Biochemist: The target is a histone-like bacterial DNA-binding protein, and the binder is a 92-residue minibinder.

Target sequence: MRKPELAAAIAEKTDLTRDQANRVLNAMLEEITSALNRKDSVTLVGFGTFVQRHRGARTGKNPQTGQPVKIRASNTVAFKPGKSLRDAVN

Starting binder: SNALDMFEKIMLAFFQSDKKGGKPSKKERKKNYKLGKDFMKNFMKEIKDQIKKIFKARGEDDDEDEDDLLKISDAEFDEMAKGMQKIAEAQQ

Here is the predicted structure of the unmutated complex.
Amino acid sequence: MRKPELAAAIAEKTDLTRDQANRVLNAMLEEITSALNRKDSVTLVGFGTFVQRHRGARTGKNPQTGQPVKIRASNTVAFKPGKSLRDAVN
Amino acid sequence: SNALDMFEKIMLAFFQSDKKGGKPSKKERKKNYKLGKDFMKNFMKEIKDQIKKIFKARGEDDDEDEDDLLKISDAEFDEMAKGMQKIAEAQQ
């Protein structure tokens, strides 16, 4: 499903037009991607949290030769599904 | 922000009854569940595509582990959809 189909789904379930749903969808995606571009985490209530994981540069070993090999630093994005309020107690 | 504040309301709309104040029928609950789960899966796919663009723009090549870290199983989407459906029904 592509972004226009997501907007259509939003419009079907809300009072929004297709154009309004498309603008809302774009705004949500921009807010999420802007936060991630700033290397912040972002939480979507009822859905989950996008976090960034930094892997520092390090030296590992080639398991076949035992010789050192450099492993480059990297950044990745992970998604952690949020705790459901359906279990909402305490 | 205003956009993210609307996200929860939009997600709940997928699981809410079309009739105000009414309990959804069994058929309606099944339809709403599938629509909400499908939306979650496709929304995640769009975010993954945009994250790849961010890393490309930074000059950070796509890490092979990145797809695994953003990979959400069908069972995980089921848990998310069940939770949202319960919240939506409790709020009606």

What does the site look like?

Structural biologist: It is broad and largely hydrophobic. The target's helices present M28, L29 and I32, its strands add L44, F47, F50 and F79, and basic residues such as K13 and R55 also meet the binder. All the structures and binding effects discussed here are predicted by computation, and none is measured in a laboratory.

Biochemist: Each step is compared with the template, the best design so far, initially the starting binder. What does A13I+M44Q do?

Structural biologist: It ranks worse. Binder M44, in helix 2, lies against target F47, F50 and F79, whereas glutamine finds no lasting partner. Position 13, in helix 1, touches target K13 either way. A polar amide probably suits that aromatic patch poorly, though the pair does not separate the two effects.

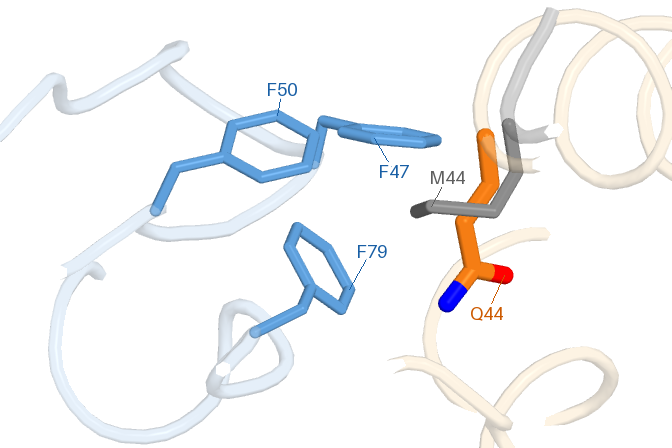
M44Q beside target F47, F50 and F79, with the old side chain gray, the new one orange and target residues blue. Each close-up shows one of several predicted models, with close polar atoms joined by dashes; some don't hold up in repeat predictions, and the text doesn't count them.

Biochemist: What about E8I+Q16E?

Structural biologist: Predicted binding is about the same, so the template stays. In helix 1, isoleucine rests on target V45 just as glutamate does. Binder loop residue Q16 only grazes target K13, and glutamate there forms no stable contact despite its complementary charge.

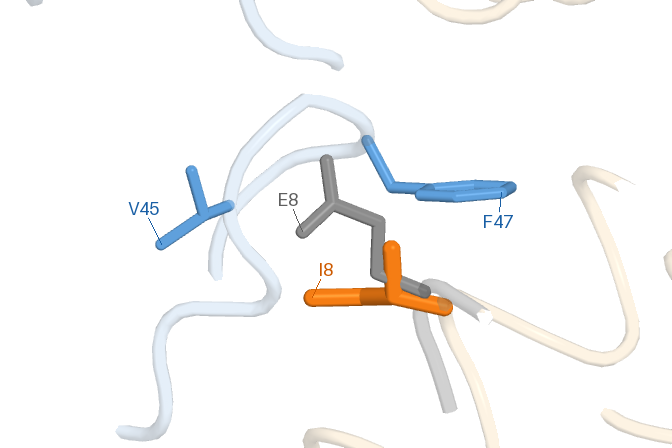
E8I with target V45 and F47.

Biochemist: And D62S?

Structural biologist: It ranks about level and is not kept. In this template, the loop aspartate has no consistent contact with the target, and serine merely brushes target N75. Binder D63 gains a salt bridge to target R55, without evident benefit.

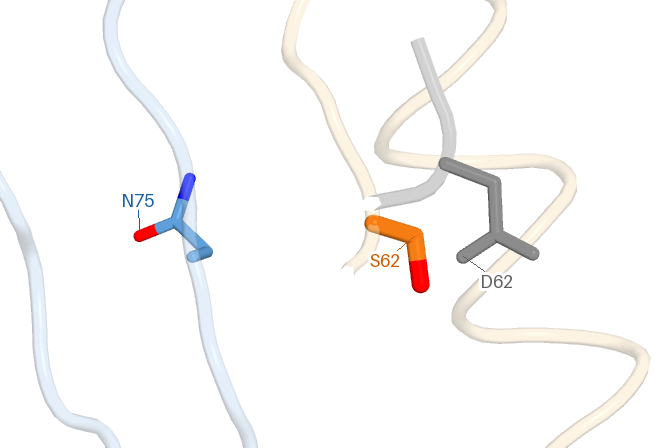
D62S near target N75.

Biochemist: How does F39L+R58Y fare?

Structural biologist: Predicted binding is weaker. Both sit in helix 2. Binder F39 touches target L6 and I10, while leucine reaches only L6. Binder R58 hydrogen-bonds to the backbone of target L36 and N37, and tyrosine loses that hold. Either loss could outweigh any relief from removing a positive charge near target K39.

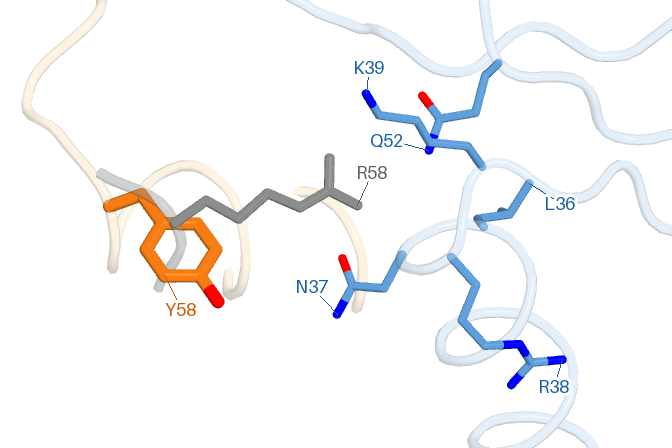
R58Y with target L36, N37, R38, K39 and Q52.

Biochemist: What happens with I72V?

Structural biologist: This variant ranks better and becomes the template. The loop residue leans on target F79 before and after. Elsewhere, binder E76 gains contact with target P81 and binder K45 with target R2, while binder N42 leaves target M1. The smaller side chain may let the neighboring helix settle differently, but the contacts give no clear cause.

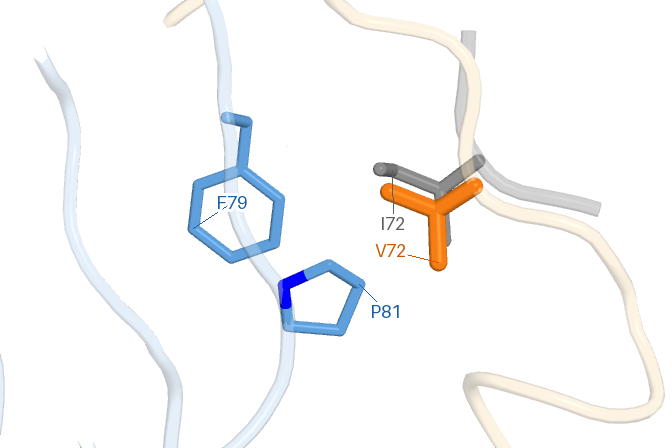
I72V beside target F79 and P81.

Biochemist: With V72 in place, what does M44F do?

Structural biologist: It is predicted to boost binding, and it is carried forward. Phenylalanine meets the same target residues as methionine: F47, F50 and F79. A rigid ring plausibly fits this aromatic cluster better than a flexible chain does. That reading also agrees with glutamine's failure to engage it.

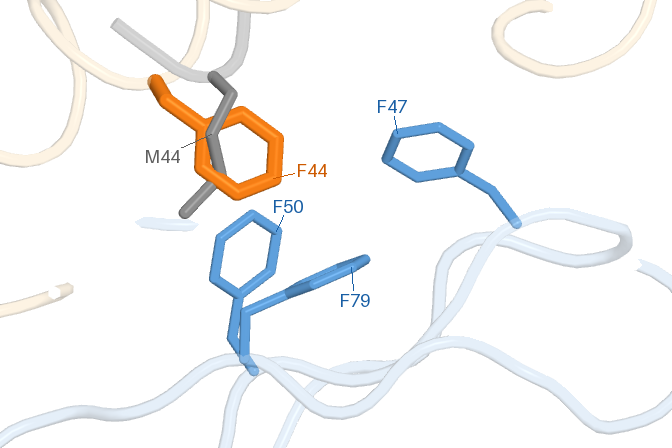
M44F with target F47, F50 and F79.

Biochemist: How about A3L+F7L?

Structural biologist: That ranks far worse. In helix 1, position 3 keeps its contacts with target A27 and M28. Binder F7 spans target M28, L44 and F47, but leucine no longer reaches F47. Losing the ring may be costly, although extra bulk at position 3 could contribute too.

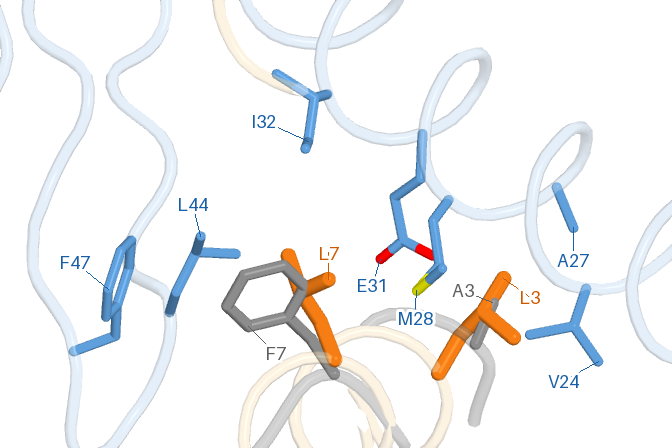
A3L+F7L among target V24, A27, M28, E31, I32, L44 and F47.

Biochemist: What comes of D62S+M84G?

Structural biologist: Predicted binding is much weaker. Binder M84, in helix 4, nestles against target F47 and L85, and glycine has no side chain to do so. In this template, binder D62 forms a salt bridge with target R72, which also disappears. Since D62S alone is neutral on the starting binder, I suspect M84G, but the backgrounds differ.

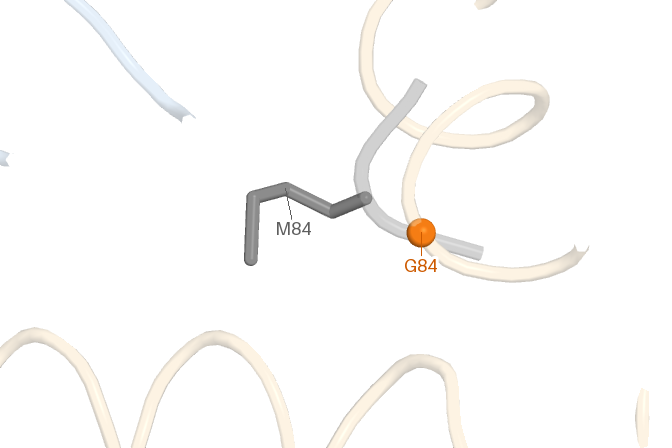
M84G, with the old binder laid onto the new pose and no target residue close enough to be drawn.

Biochemist: And the substitution E79Q?

Structural biologist: The ranking hardly moves, and the template stays. This helix 4 position only skims target V89 with either side chain, so its charge seems to matter little.

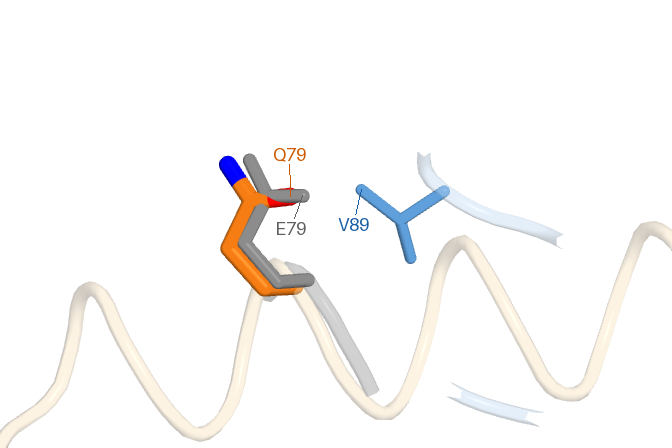
E79Q near target V89.

Biochemist: What is predicted for I47F+D61E?

Structural biologist: The pair is predicted to diminish binding greatly. Binder I47, in helix 2, sits against target I32 and F50, and phenylalanine adds target L29. Farther along that helix, binder Q50 and I54 lose target T33 and N37, respectively. Loop position 61 stays unengaged with either acid, so the likelier explanation is that the ring disturbs the seating of helix 2.

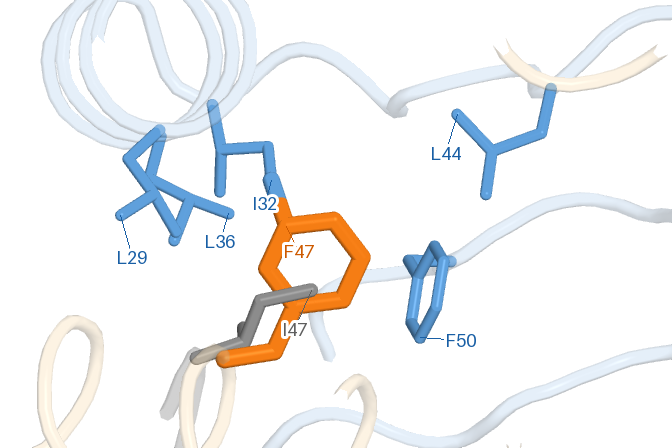
I47F among target L29, I32, L36, L44 and F50.

Biochemist: What does I47M do at that position?

Structural biologist: It ranks worse. Methionine also reaches target L29 while keeping I32 and F50, and binder F43 loses target M28. Touching more residues need not mean fitting better. Both replacements suggest that this spot prefers the compact, branched shape of isoleucine.

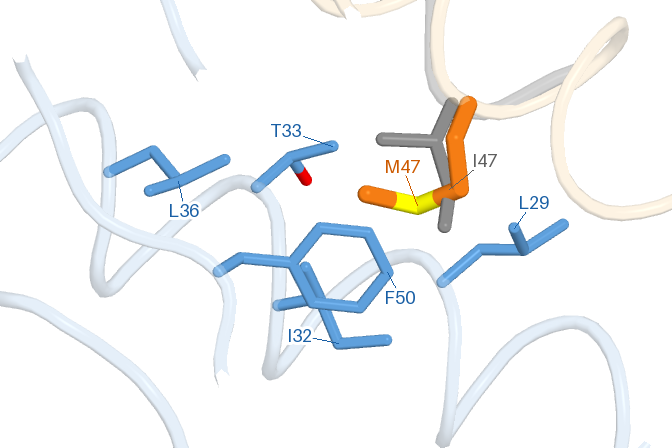
I47M among target L29, I32, T33, L36 and F50.

Biochemist: How does F14L compare?

Structural biologist: Predicted binding is essentially unchanged, so F14 stays. Leucine at this helix 1 position covers target A9 and K13 as phenylalanine does. A methyl group and the aliphatic stem of a lysine apparently need no aromatic partner.

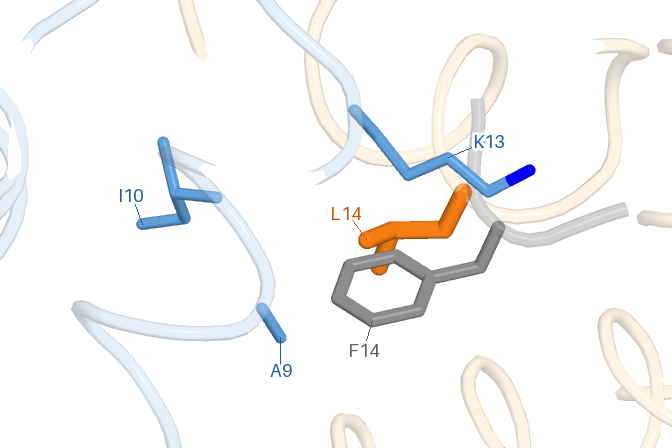
F14L with target A9, I10 and K13.

Biochemist: And D65T+M84H?

Structural biologist: This step ranks far worse. Binder D65, in helix 3, hydrogen-bonds to target S74, while threonine makes only glancing contact with target R55. Histidine at 84 trades the nonpolar contacts with target F47 and L85 for contact with target G46, including a hydrogen bond to its backbone. That looks like a poor exchange, consistent with the M84G pair, but neither step isolates position 84.

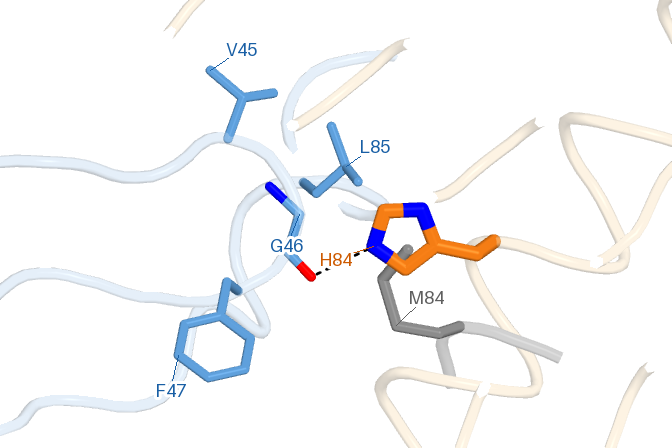
M84H with target V45, G46, F47 and L85.

Biochemist: What about M6F+F14Y?

Structural biologist: It ranks far worse than the template. Beforehand, these helix 1 residues both meet the target, M6 at V24 and F14 at A9 and K13. Afterward, the binder cannot be placed reliably, so there are no new contacts to interpret. Added bulk or the new hydroxyl might interfere, but that is conjecture.

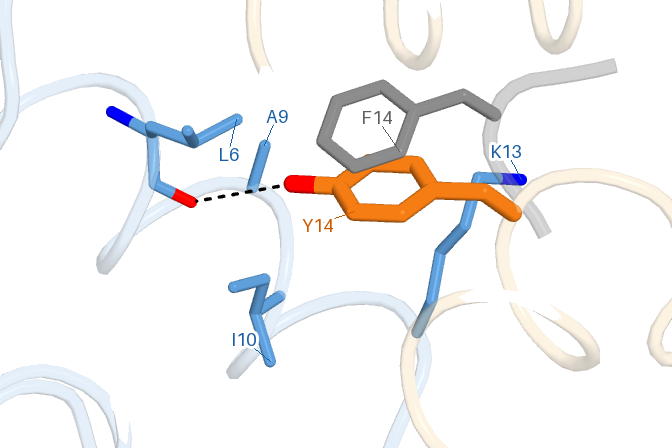
F14Y with target L6, A9, I10 and K13.

Biochemist: What is the effect of F7G?

Structural biologist: It is predicted to diminish binding sharply. The ring's contacts with target M28, L44 and F47 shrink to a faint touch on M28. Binder L4 and I10 also lose target M28, suggesting that F7 helps seat the surrounding stretch of helix 1. Glycine may destabilize the helix as well.

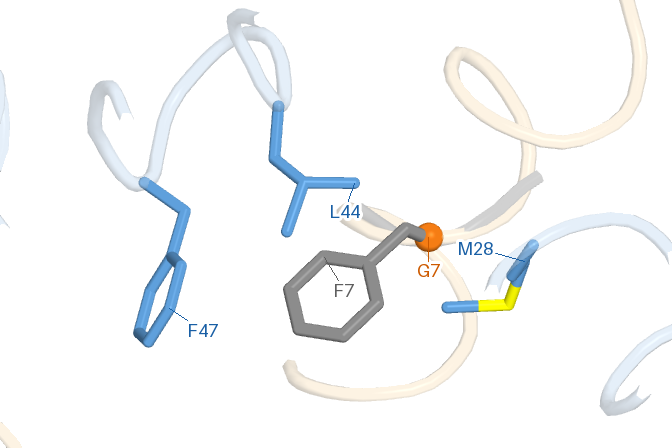
F7G with target M28, L44 and F47.

Biochemist: And F7M?

Structural biologist: Predicted binding is again much weaker. Methionine still reaches target M28, L44 and F47, so the partners alone do not explain it. Taken with glycine and the leucine pair, it suggests that the broad, flat ring matters, beyond simply being hydrophobic.

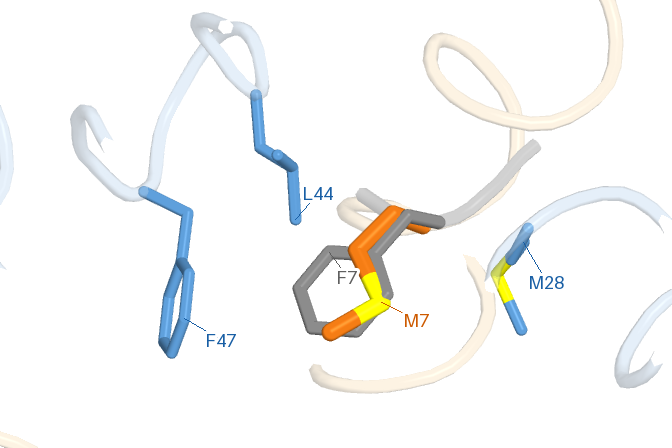
F7M beside target M28, L44 and F47.

Biochemist: How does D61L+D62S turn out?

Structural biologist: Predicted binding is stronger, and both substitutions enter the template. Binder position 61, previously unengaged, now hydrogen-bonds through its backbone to target R72. Position 62 gives up its salt bridge to R72 for backbone and side-chain hydrogen bonds with target S74. The loop seems to lie more snugly along the target. Serine alone is neutral on the starting binder and leucine is never seen alone, so the credit goes to the pair.

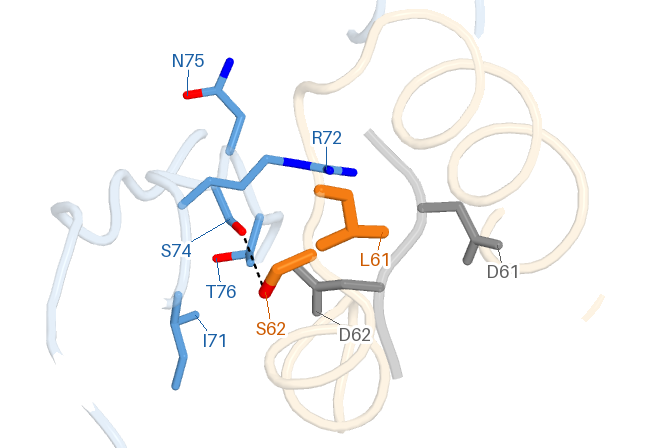
D61L+D62S alongside target I71, R72, S74, N75 and T76.

Biochemist: What does I10N do?

Structural biologist: It ranks worse and is dropped. Binder I10, in helix 1, fits against the target's own I10 and M28. Asparagine only brushes target T14, V24 and M28, and binder M6 and M11 lose target V24 and F47, respectively. A polar amide is probably a poor match for this oily surface.

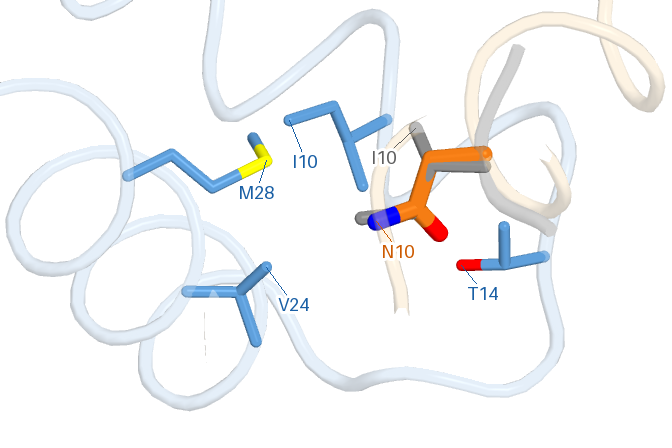
I10N among target I10, T14, V24 and M28.

Biochemist: Which design is best overall?

Structural biologist: The one carrying M44F+D61L+D62S+I72V. It ranks far better than the start, and its interface is predicted with confidence.

Final binder: SNALDMFEKIMLAFFQSDKKGGKPSKKERKKNYKLGKDFMKNFFKEIKDQIKKIFKARGELSDEDEDDLLKVSDAEFDEMAKGMQKIAEAQQ

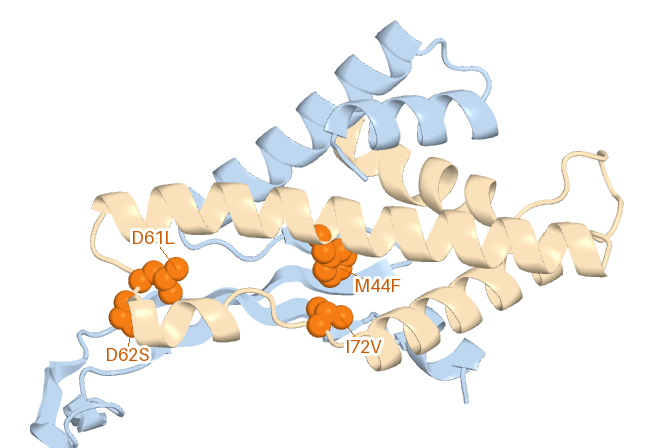
The whole final complex, with the target pale blue, the binder pale orange and side chains that differ from the start as orange spheres.

Biochemist: So what does this target want from a binder?

Structural biologist: The predictions favor a hydrophobic face with carefully matched shapes. That means phenylalanine at binder position 7, against target M28, L44 and F47, and another at 44, against target F47, F50 and F79. They favor branched aliphatic residues elsewhere on the binder: isoleucine at 10 and 47, and valine at 72. Paired substitutions also suggest keeping binder M84 against target F47 and L85, and, more tentatively, binder F39, R58 and D65. In the binder's loop, L61 and S62 are favored together, hydrogen-bonding to target R72 and S74.

Binder positions 8, 16 and 79 appear tolerant of the substitutions seen, and 14 accepts leucine. The predictions argue against putting polar residues or glycine into the hydrophobic face, replacing the ring at binder position 7, or placing a longer or bulkier side chain at binder position 47.